# Fitting a nanobody to a DUF2147 protein

The surface that this nanobody covers, on a DUF2147 domain-containing protein from Beijerinckiaceae, is built mostly from strands and their connecting loops. It mixes hydrophobic side chains with glycines and polar groups.

Target sequence: MNHLTAAAAAIIAALSSPSVASPAGEWRIADGTANVAIRSCGANFCGYVSWAKDSDMIGKPVLISMKPNGDVWAGSIVNARDGQKYIGRMSLRGEQVLKVEGCVLGGMICGGQQWSRLK

Starting nanobody: EVQLVESGGGLVKPGGSLRLSCAASGFTFSDGINFWFRQAPGKEREFVSAIDPDGNTYYADSVKGRFTISRDNAKNSLYLQMNSLRAEDTAVYYCVTFPFVGYQLYLYWGQGTLVTVSS

Predicted structure:
């Protein structure tokens, strides 16, 4: 009488995925006329002008509630001069480059620029 | 100081062709997402076609296979080749661009060019 207890726990090691580098930090925009500080805001990321050639822009929001969605963060980009908001996305290209995109048609078509990490 | 000037609209019979052009000044088309939108009388503006900075093209289902968007970077011009035109294509056609200027997103619209498809 053979009792086969095959409790082979398949070790699905939920191996910790390698840590995704954080978008938090200080970023220089493509033409160098401003820097944006990205920090946690609740479960999301928010971005504010930390330096600009136009000093009236310092402190203004740029990225609002950038929520994790896979390897992309999605939320809003605001034009700090006129207050218009657009669907926004950001994603890391390695640790030193952030692709920041504005989107139209409900997020279906996006275009953007690359920011360089300062810190 | 972005300016968009559409041309090439007119009256055409069903089954005919037209080529719309849009010339830009104050902006380089390859730096943003560029669009054709249209508005028929009594209807809302609707998406027709787009081309992104990487040259990827997008079309509304109603125009796929009949319309072709293209960009000439040397002339800084956007085009819409419209073939197999139908009465339902009658509308004012708008050239639209969505660029970053610095770190700010802007949405610019042309004045429009009228296309009438009629017997």
């Amino acid at each position: 009488m053979n009792h086969l207890t095959a409790a082979a726990a398949a070790i699905i090691a939920a191996l910790s995925s390698p840590s995704v580098a954080s978008p938090a930090g200080e970023w220089r925009i493509a033409d160098g006329t401003a820097n944006v500080a990205i920090r946690s805001c609740g479960a999301n990321f928010c971005g504010y002008v930390s330096w600009a050639k136009d000093s009236d822009m310092i402190g203004k929001p740029v990225l609002i509630s950038m929520k994790p969605n896979g390897d992309v963060w999605a939320g809003s980009i605001v034009n700090a001069r006129d207050g218009q908001k657009y669907i926004g996305r950001m994603s890391l290209r390695g640790e030193q480059v952030l692709k920041v995109e504005g989107c139209v048609l409900g997020g279906m078509i996006c275009g953007g620029q690359q920011w360089s990490r300062l810190k | 100081e972005v300016q968009l000037v559409e041309s090439g609209g007119g009256l055409v019979k069903p089954g005919g062709s037209l080529r719309l052009s849009c010339a830009a000044s104050g902006f380089t088309f390859s730096d943003g997402i560029n669009f054709w939108f249209r508005q028929a009388p009594g209807k809302e503006r609707e998406f027709v076609s787009a081309i992104d900075p990487d040259g990827n093209t997008y079309y509304a289902d109603s125009v796929k296979g009949r319309f072709t968007i293209s960009r000439d970077n040397a002339k800084n011009s956007l085009y819409l080749q419209m073939n197999s035109l139908r009465a339902e294509d009658t509308a004012v056609y708008y050239c639209v661009t969505f660029p970053f200027v610095g770190y700010q997103l802007y949405l610019y619209w042309g004045q429009g060019t009228l296309v009438t498809v009629s017997s």

Residues are numbered sequentially along each chain, not by an antibody scheme. All structures and shifts in binding are computational predictions, unconfirmed by measurement. Each candidate is made from, and compared with, the baseline, meaning the best design so far.

## CDR3 and its supporting contacts

The first candidate changes binder Ile33 to Met in CDR1 and Tyr103 to Phe in CDR3, and predicted binding appears about the same. Lacking the hydroxyl, Phe103 keeps target Ile29, Ala34, Val49 and Val62 and adds Val36, Met57 and Ala80. However, Met33 only grazes target Cys110, where Ile33 covered Ile109 through Gly111. The pose shifts, and gains may offset losses.

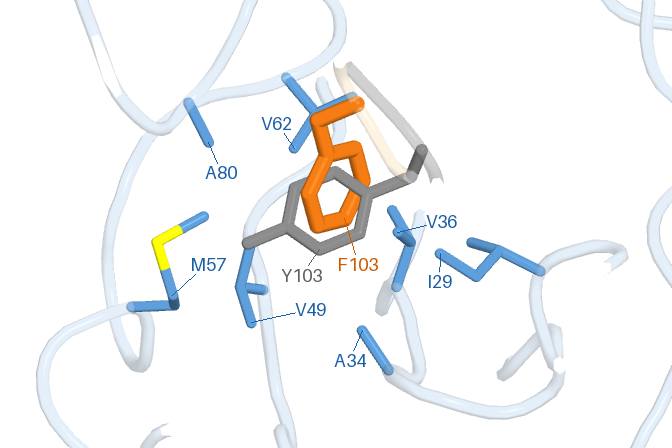
Binder Tyr103 to Phe near target Ile29, Val49 and Val62, with the old side chain gray, the new one orange and target residues blue. Dashes in these pictures mark polar contacts in a single prediction; the description keeps to bonds found in a majority of the models.

Changing Ile33 to Met and Gln104 to Leu gives what is predicted to be a far poorer binder. Leucine cannot make the glutamine side chain's hydrogen bond to the backbone of target Ala80. No reliable complex emerges, however, so neither change can be singled out.

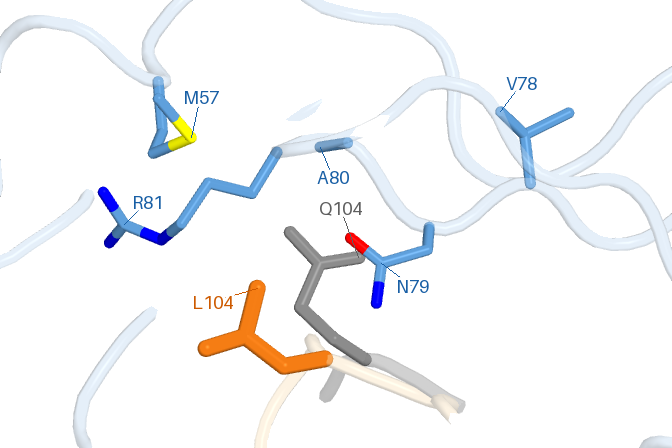
Binder Gln104 to Leu, with target Asn79, Ala80 and Arg81.

Grafting Phe100 to Leu and Leu105 to Ala onto the baseline loosens its modelled grip. Phe100 lay against target Gly112 and Gln113; Leu100 covers Gly111 and Gly112 and forms a backbone hydrogen bond with Gln113. Ala105 retains the backbone bond to target Asn79 but loses Tyr86. The smaller side chains probably bury less surface.

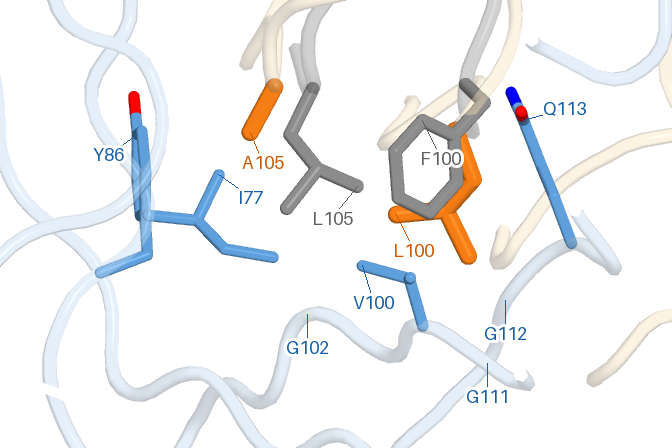
Binder Phe100 to Leu and Leu105 to Ala, with target Tyr86, Gly112 and Gln113.

With binder Phe100 changed to His and Tyr106 to Phe, predicted binding appears greatly diminished. The original rings met target Gly112 and Gln113, and Asn79, respectively. Their replacements cannot be placed with confidence, though polar histidine may be a poor substitute for a hydrophobic ring.

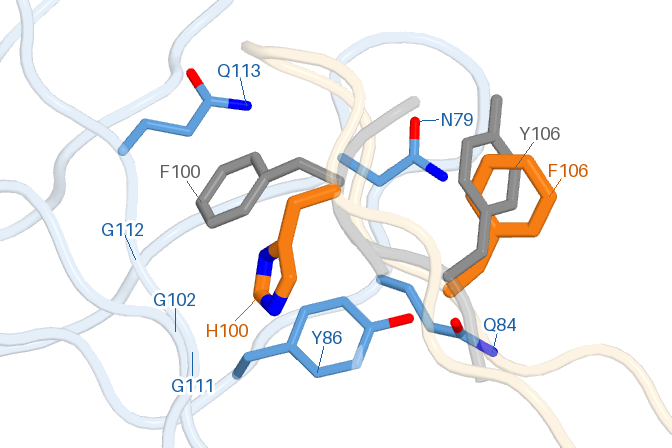
Binder Tyr106 to Phe and Phe100 to His, with target Asn79, Gly112 and Gln113.

A binder carrying Tyr58 to Val in CDR2 and Gln104 to Trp is expected to be far poorer than the baseline. Tyr58 touched target Ile109, while Gln104 lay against Asn79 and Ala80. Tryptophan may be too bulky there, but no dependable structure supports that inference.

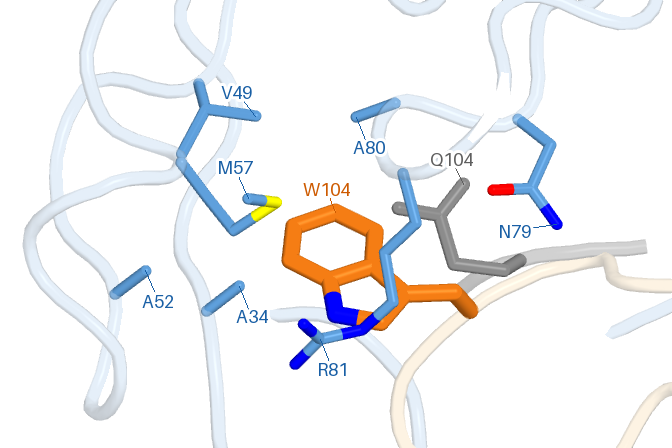
Binder Gln104 to Trp, with target Met57, Asn79 and Ala80.

## Around target Tyr86 and Cys110

Introducing Tyr58 to Gly and Phe98 to Met leaves the binder's computed grip essentially unchanged. Gly58 largely gives up target Ile109, and Met98 keeps target Tyr86 and Val104 but loses Gly102 and Cys103. Binder Asp52 may compensate by reaching target Ile109 and hydrogen bonding to the Cys110 backbone. The starting design remains the baseline.

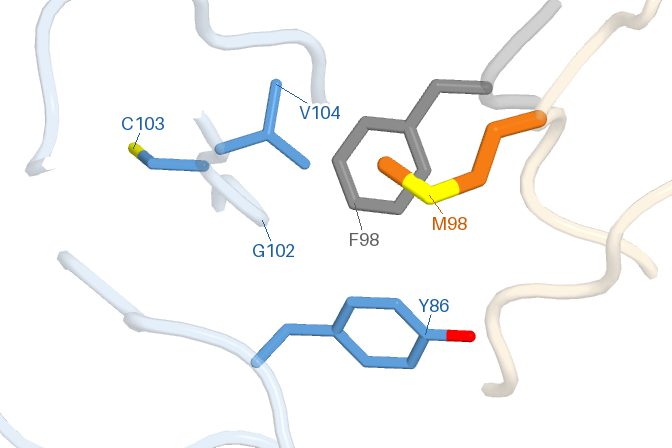
Binder Phe98 to Met, with target Tyr86, Gly102, Cys103 and Val104.

In the presence of binder changes Ile33 to Asn and Phe98 to Ile, predicted binding appears enhanced. Asn33 trades hydrophobic packing for a hydrogen bond to the target Cys110 backbone, a natural partner for an amide. Ile98 keeps target Tyr86 but moves from Gly102 through Val104 to Ile109 and Cys110. Nearby, binder Phe35 switches from target Val104 to Ile109, binder Phe37 gains target Met108 and Ile109, and binder Phe47 disengages. Credit belongs to the pair, and both changes enter the baseline.

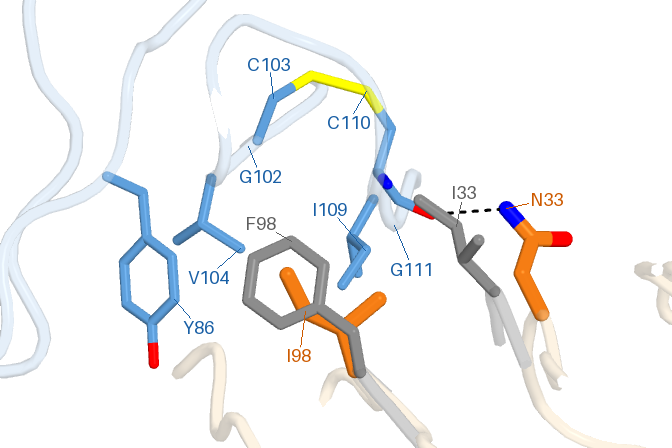
Binder Phe98 to Ile and Ile33 to Asn, with target Tyr86, Ile109 and Cys110.

Changing Ile98 to Arg and Tyr103 to Arg yields a far poorer predicted binder. Ile98 touched target Tyr86, Ile109 and Cys110, while Tyr103 sat among target Ile29, Ala34, Val49 and Val62. No convincing bound arrangement remains, plausibly because burying charge against such nonpolar surfaces is costly.

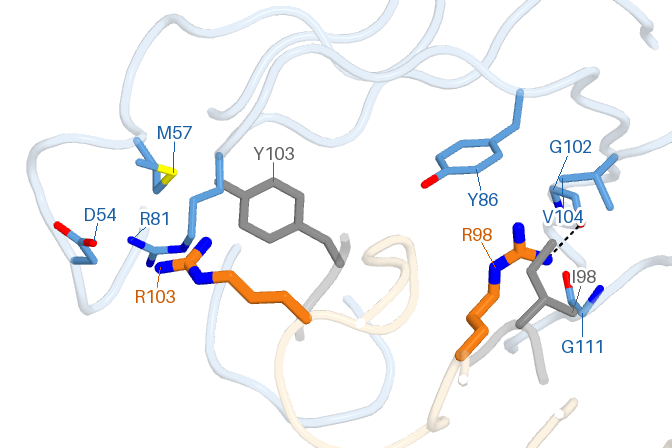
Binder Ile98 to Arg and Tyr103 to Arg, with target Asp54, Met57 and Tyr86.

## Along the CDR3 loop

Grafting Phe100 to His and Gln104 to Leu onto the baseline sharply loosens its predicted grip. Phe100 spanned target Gly111 through Gln113, and Gln104 bonded to the target Ala80 backbone. The new complex is too uncertain to show what replaces these contacts.

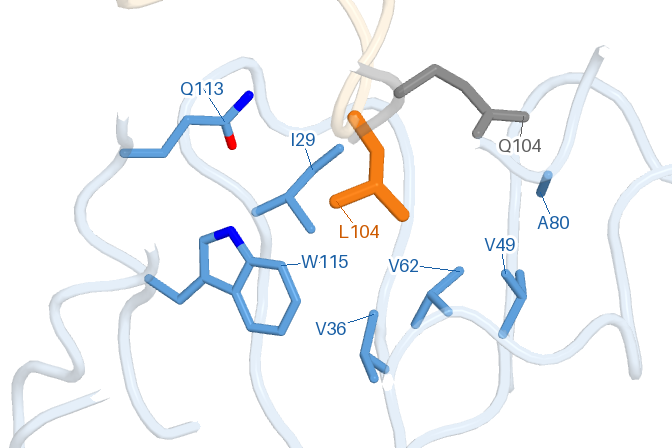
Binder Gln104 to Leu, with target Ile29, Val62 and Ala80.

With binder Leu105 changed to Tyr and Leu107 to Glu, computed binding appears much diminished. Leu105 lay against target Tyr86, Gly102 and Gly111, with backbone bonds to Asn79 and Tyr86, and Leu107 touched target Val104. Added bulk or charge could disrupt this fit, though the model settles on no clear placement.

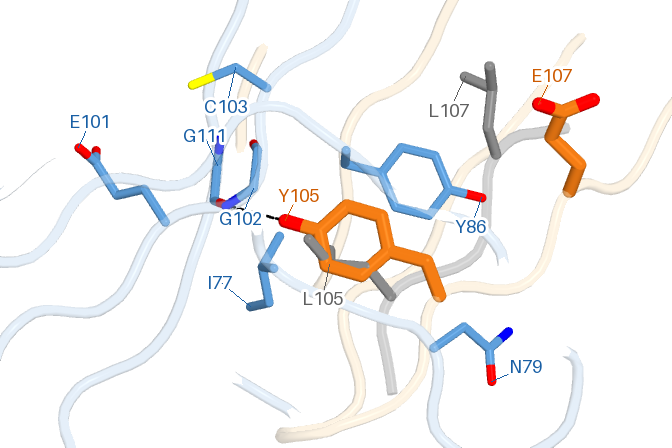
Binder Leu105 to Tyr and Leu107 to Glu, with target Asn79, Tyr86 and Gly102.

Tyr58 to Gln with Gln104 to Leu is predicted to make a better binder than the baseline. Neither residue at binder position 58 holds a steady contact. Leu104 gives up the bond to target Ala80, keeps Asn79 and gains Arg81, perhaps using the nonpolar stem of that side chain. Both changes are carried forward. Leucine is thus acceptable here, which casts suspicion on His100 in their earlier pairing.

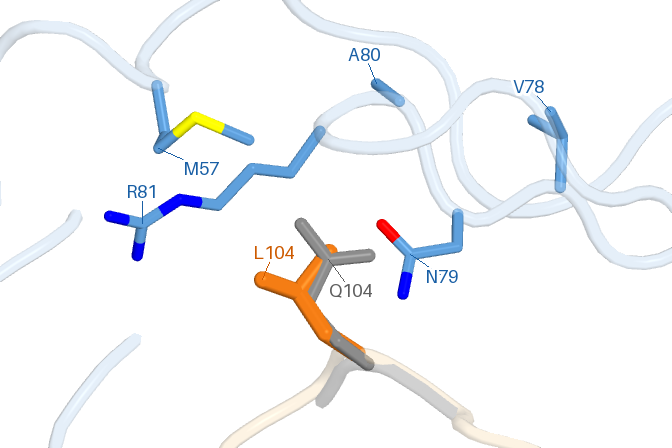
Binder Gln104 to Leu, with target Asn79, Ala80 and Arg81.

Adding Phe100 to His and Leu104 to Ile greatly weakens the new baseline's modelled grip. The old residues covered target Gly111 through Gln113, and Asn79 and Arg81; the new ones have no trustworthy position. Histidine has now fared badly beside three different changes, suggesting that it is the liability.

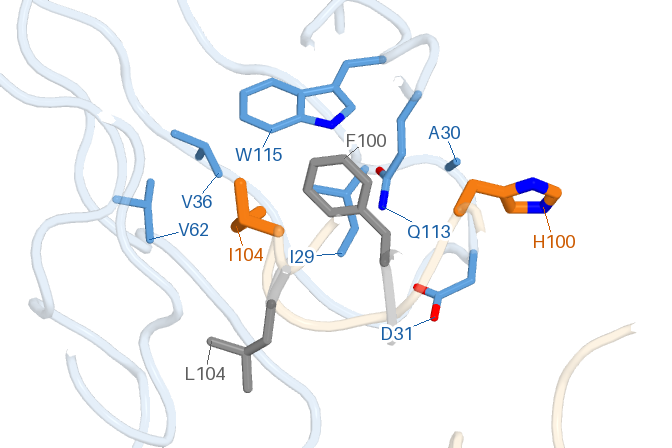
Binder Leu104 to Ile and Phe100 to His, with target Ile29, Gln113 and Trp115.

## The hydrophobic pocket and the loop around target Arg81

In the presence of binder changes Pro99 to Leu and Tyr103 to Phe, predicted binding appears enhanced. Phe103 meets the same target residues as tyrosine did (Ile29, Ala34, Val49, Met57 and Val62), and position 99 makes no lasting contact before or after. Elsewhere, binder Ile98 gains target Gly111, and binder Leu107 gains target Tyr86. Losing the hydroxyl may ease burial, or losing proline may let the loop settle. Both changes join the baseline.

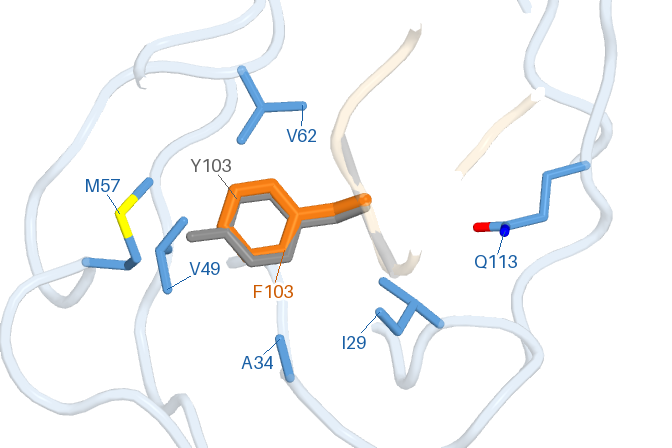
Binder Tyr103 to Phe, with target Ile29, Ala34, Val49, Met57 and Val62.

A binder with Val96 to Met and Leu104 to Asn is expected to be far poorer. Met96 rests on target Ile109, which valine only brushed, and Asn104 hydrogen bonds to target Asn79 but loses Arg81. Target Tyr86 loses its contact with binder Ile98 and its backbone bond with binder Leu107. These losses apparently outweigh the gains.

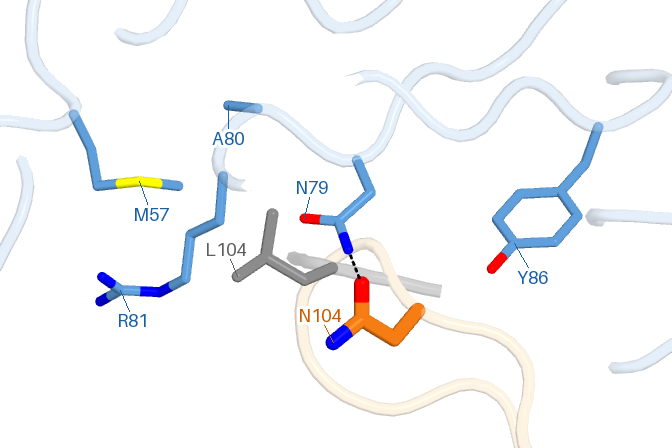
Binder Leu104 to Asn, with target Asn79, Arg81 and Tyr86.

Grafting Phe100 to Tyr and Leu104 to Ile onto the baseline leaves its predicted grip about the same. Tyr100 keeps target Gly112 and Gln113 but loses Gly111, while Ile104 keeps target Asn79 and Arg81 and adds Ala80. These conservative changes seem tolerated, but are not retained.

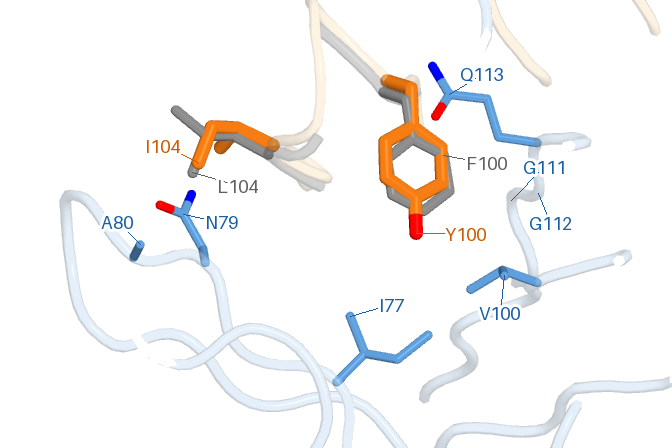
Binder Phe100 to Tyr and Leu104 to Ile, with target Asn79, Ala80, Gly112 and Gln113.

With binder Gly102 changed to His and Leu104 to Gly, computed binding appears diminished. His102 preserves the backbone bond to target Gln113 and adds a hydrogen bond to Asp31. Gly104, however, loses target Arg81 and scarcely reaches Asn79, while binder Ile98 loses target Tyr86 and Gly111. The new bond probably cannot repay the lost packing.

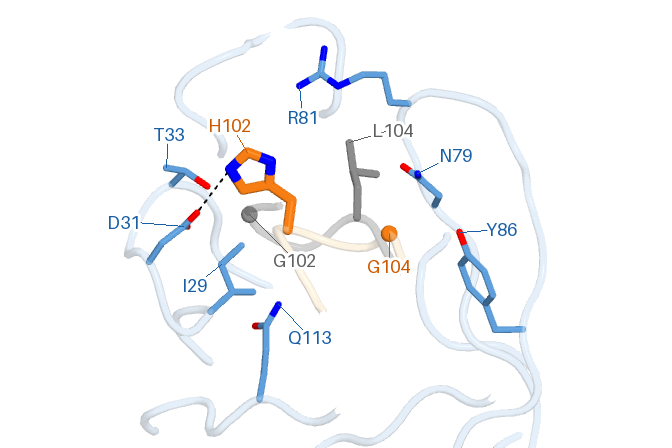
Binder Gly102 to His and Leu104 to Gly, with target Asp31, Asn79, Arg81 and Gln113.

## The whole interface

The best design combines Ile33 to Asn, Tyr58 to Gln, Phe98 to Ile, Pro99 to Leu, Tyr103 to Phe and Gln104 to Leu. Its interface is confidently modelled, and it is predicted to bind far better than the starting nanobody.

Final sequence: EVQLVESGGGLVKPGGSLRLSCAASGFTFSDGNNFWFRQAPGKEREFVSAIDPDGNTQYADSVKGRFTISRDNAKNSLYLQMNSLRAEDTAVYYCVTILFVGFLLYLYWGQGTLVTVSS

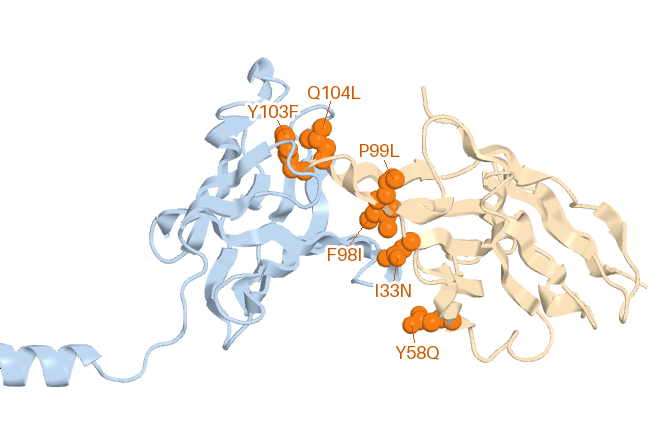
The final complex, with the target pale blue, the binder pale orange and side chains that differ from the start as orange spheres.

The predictions favor a largely hydrophobic CDR3: Phe103 in the pocket around target Val49, Phe or Tyr at 100 over target Gly112 and Gln113, Leu or Ile at 104 beside target Asn79 and Arg81, and Ile98, Leu105 and Leu107 around target Tyr86. Backbone hydrogen bonds from binder positions 102, 105 and 107 secure the loop. Binder Asn33 bonds to the target Cys110 backbone, while binder Phe35, Phe37 and Trp109 surround target Ile109.

The predictions disfavor binders with histidine at 100, charge at 98, 103 or 107, Ala or Tyr at 105, or Gly, Asn or Trp at 104. Because every change comes paired with another, these preferences remain inferences.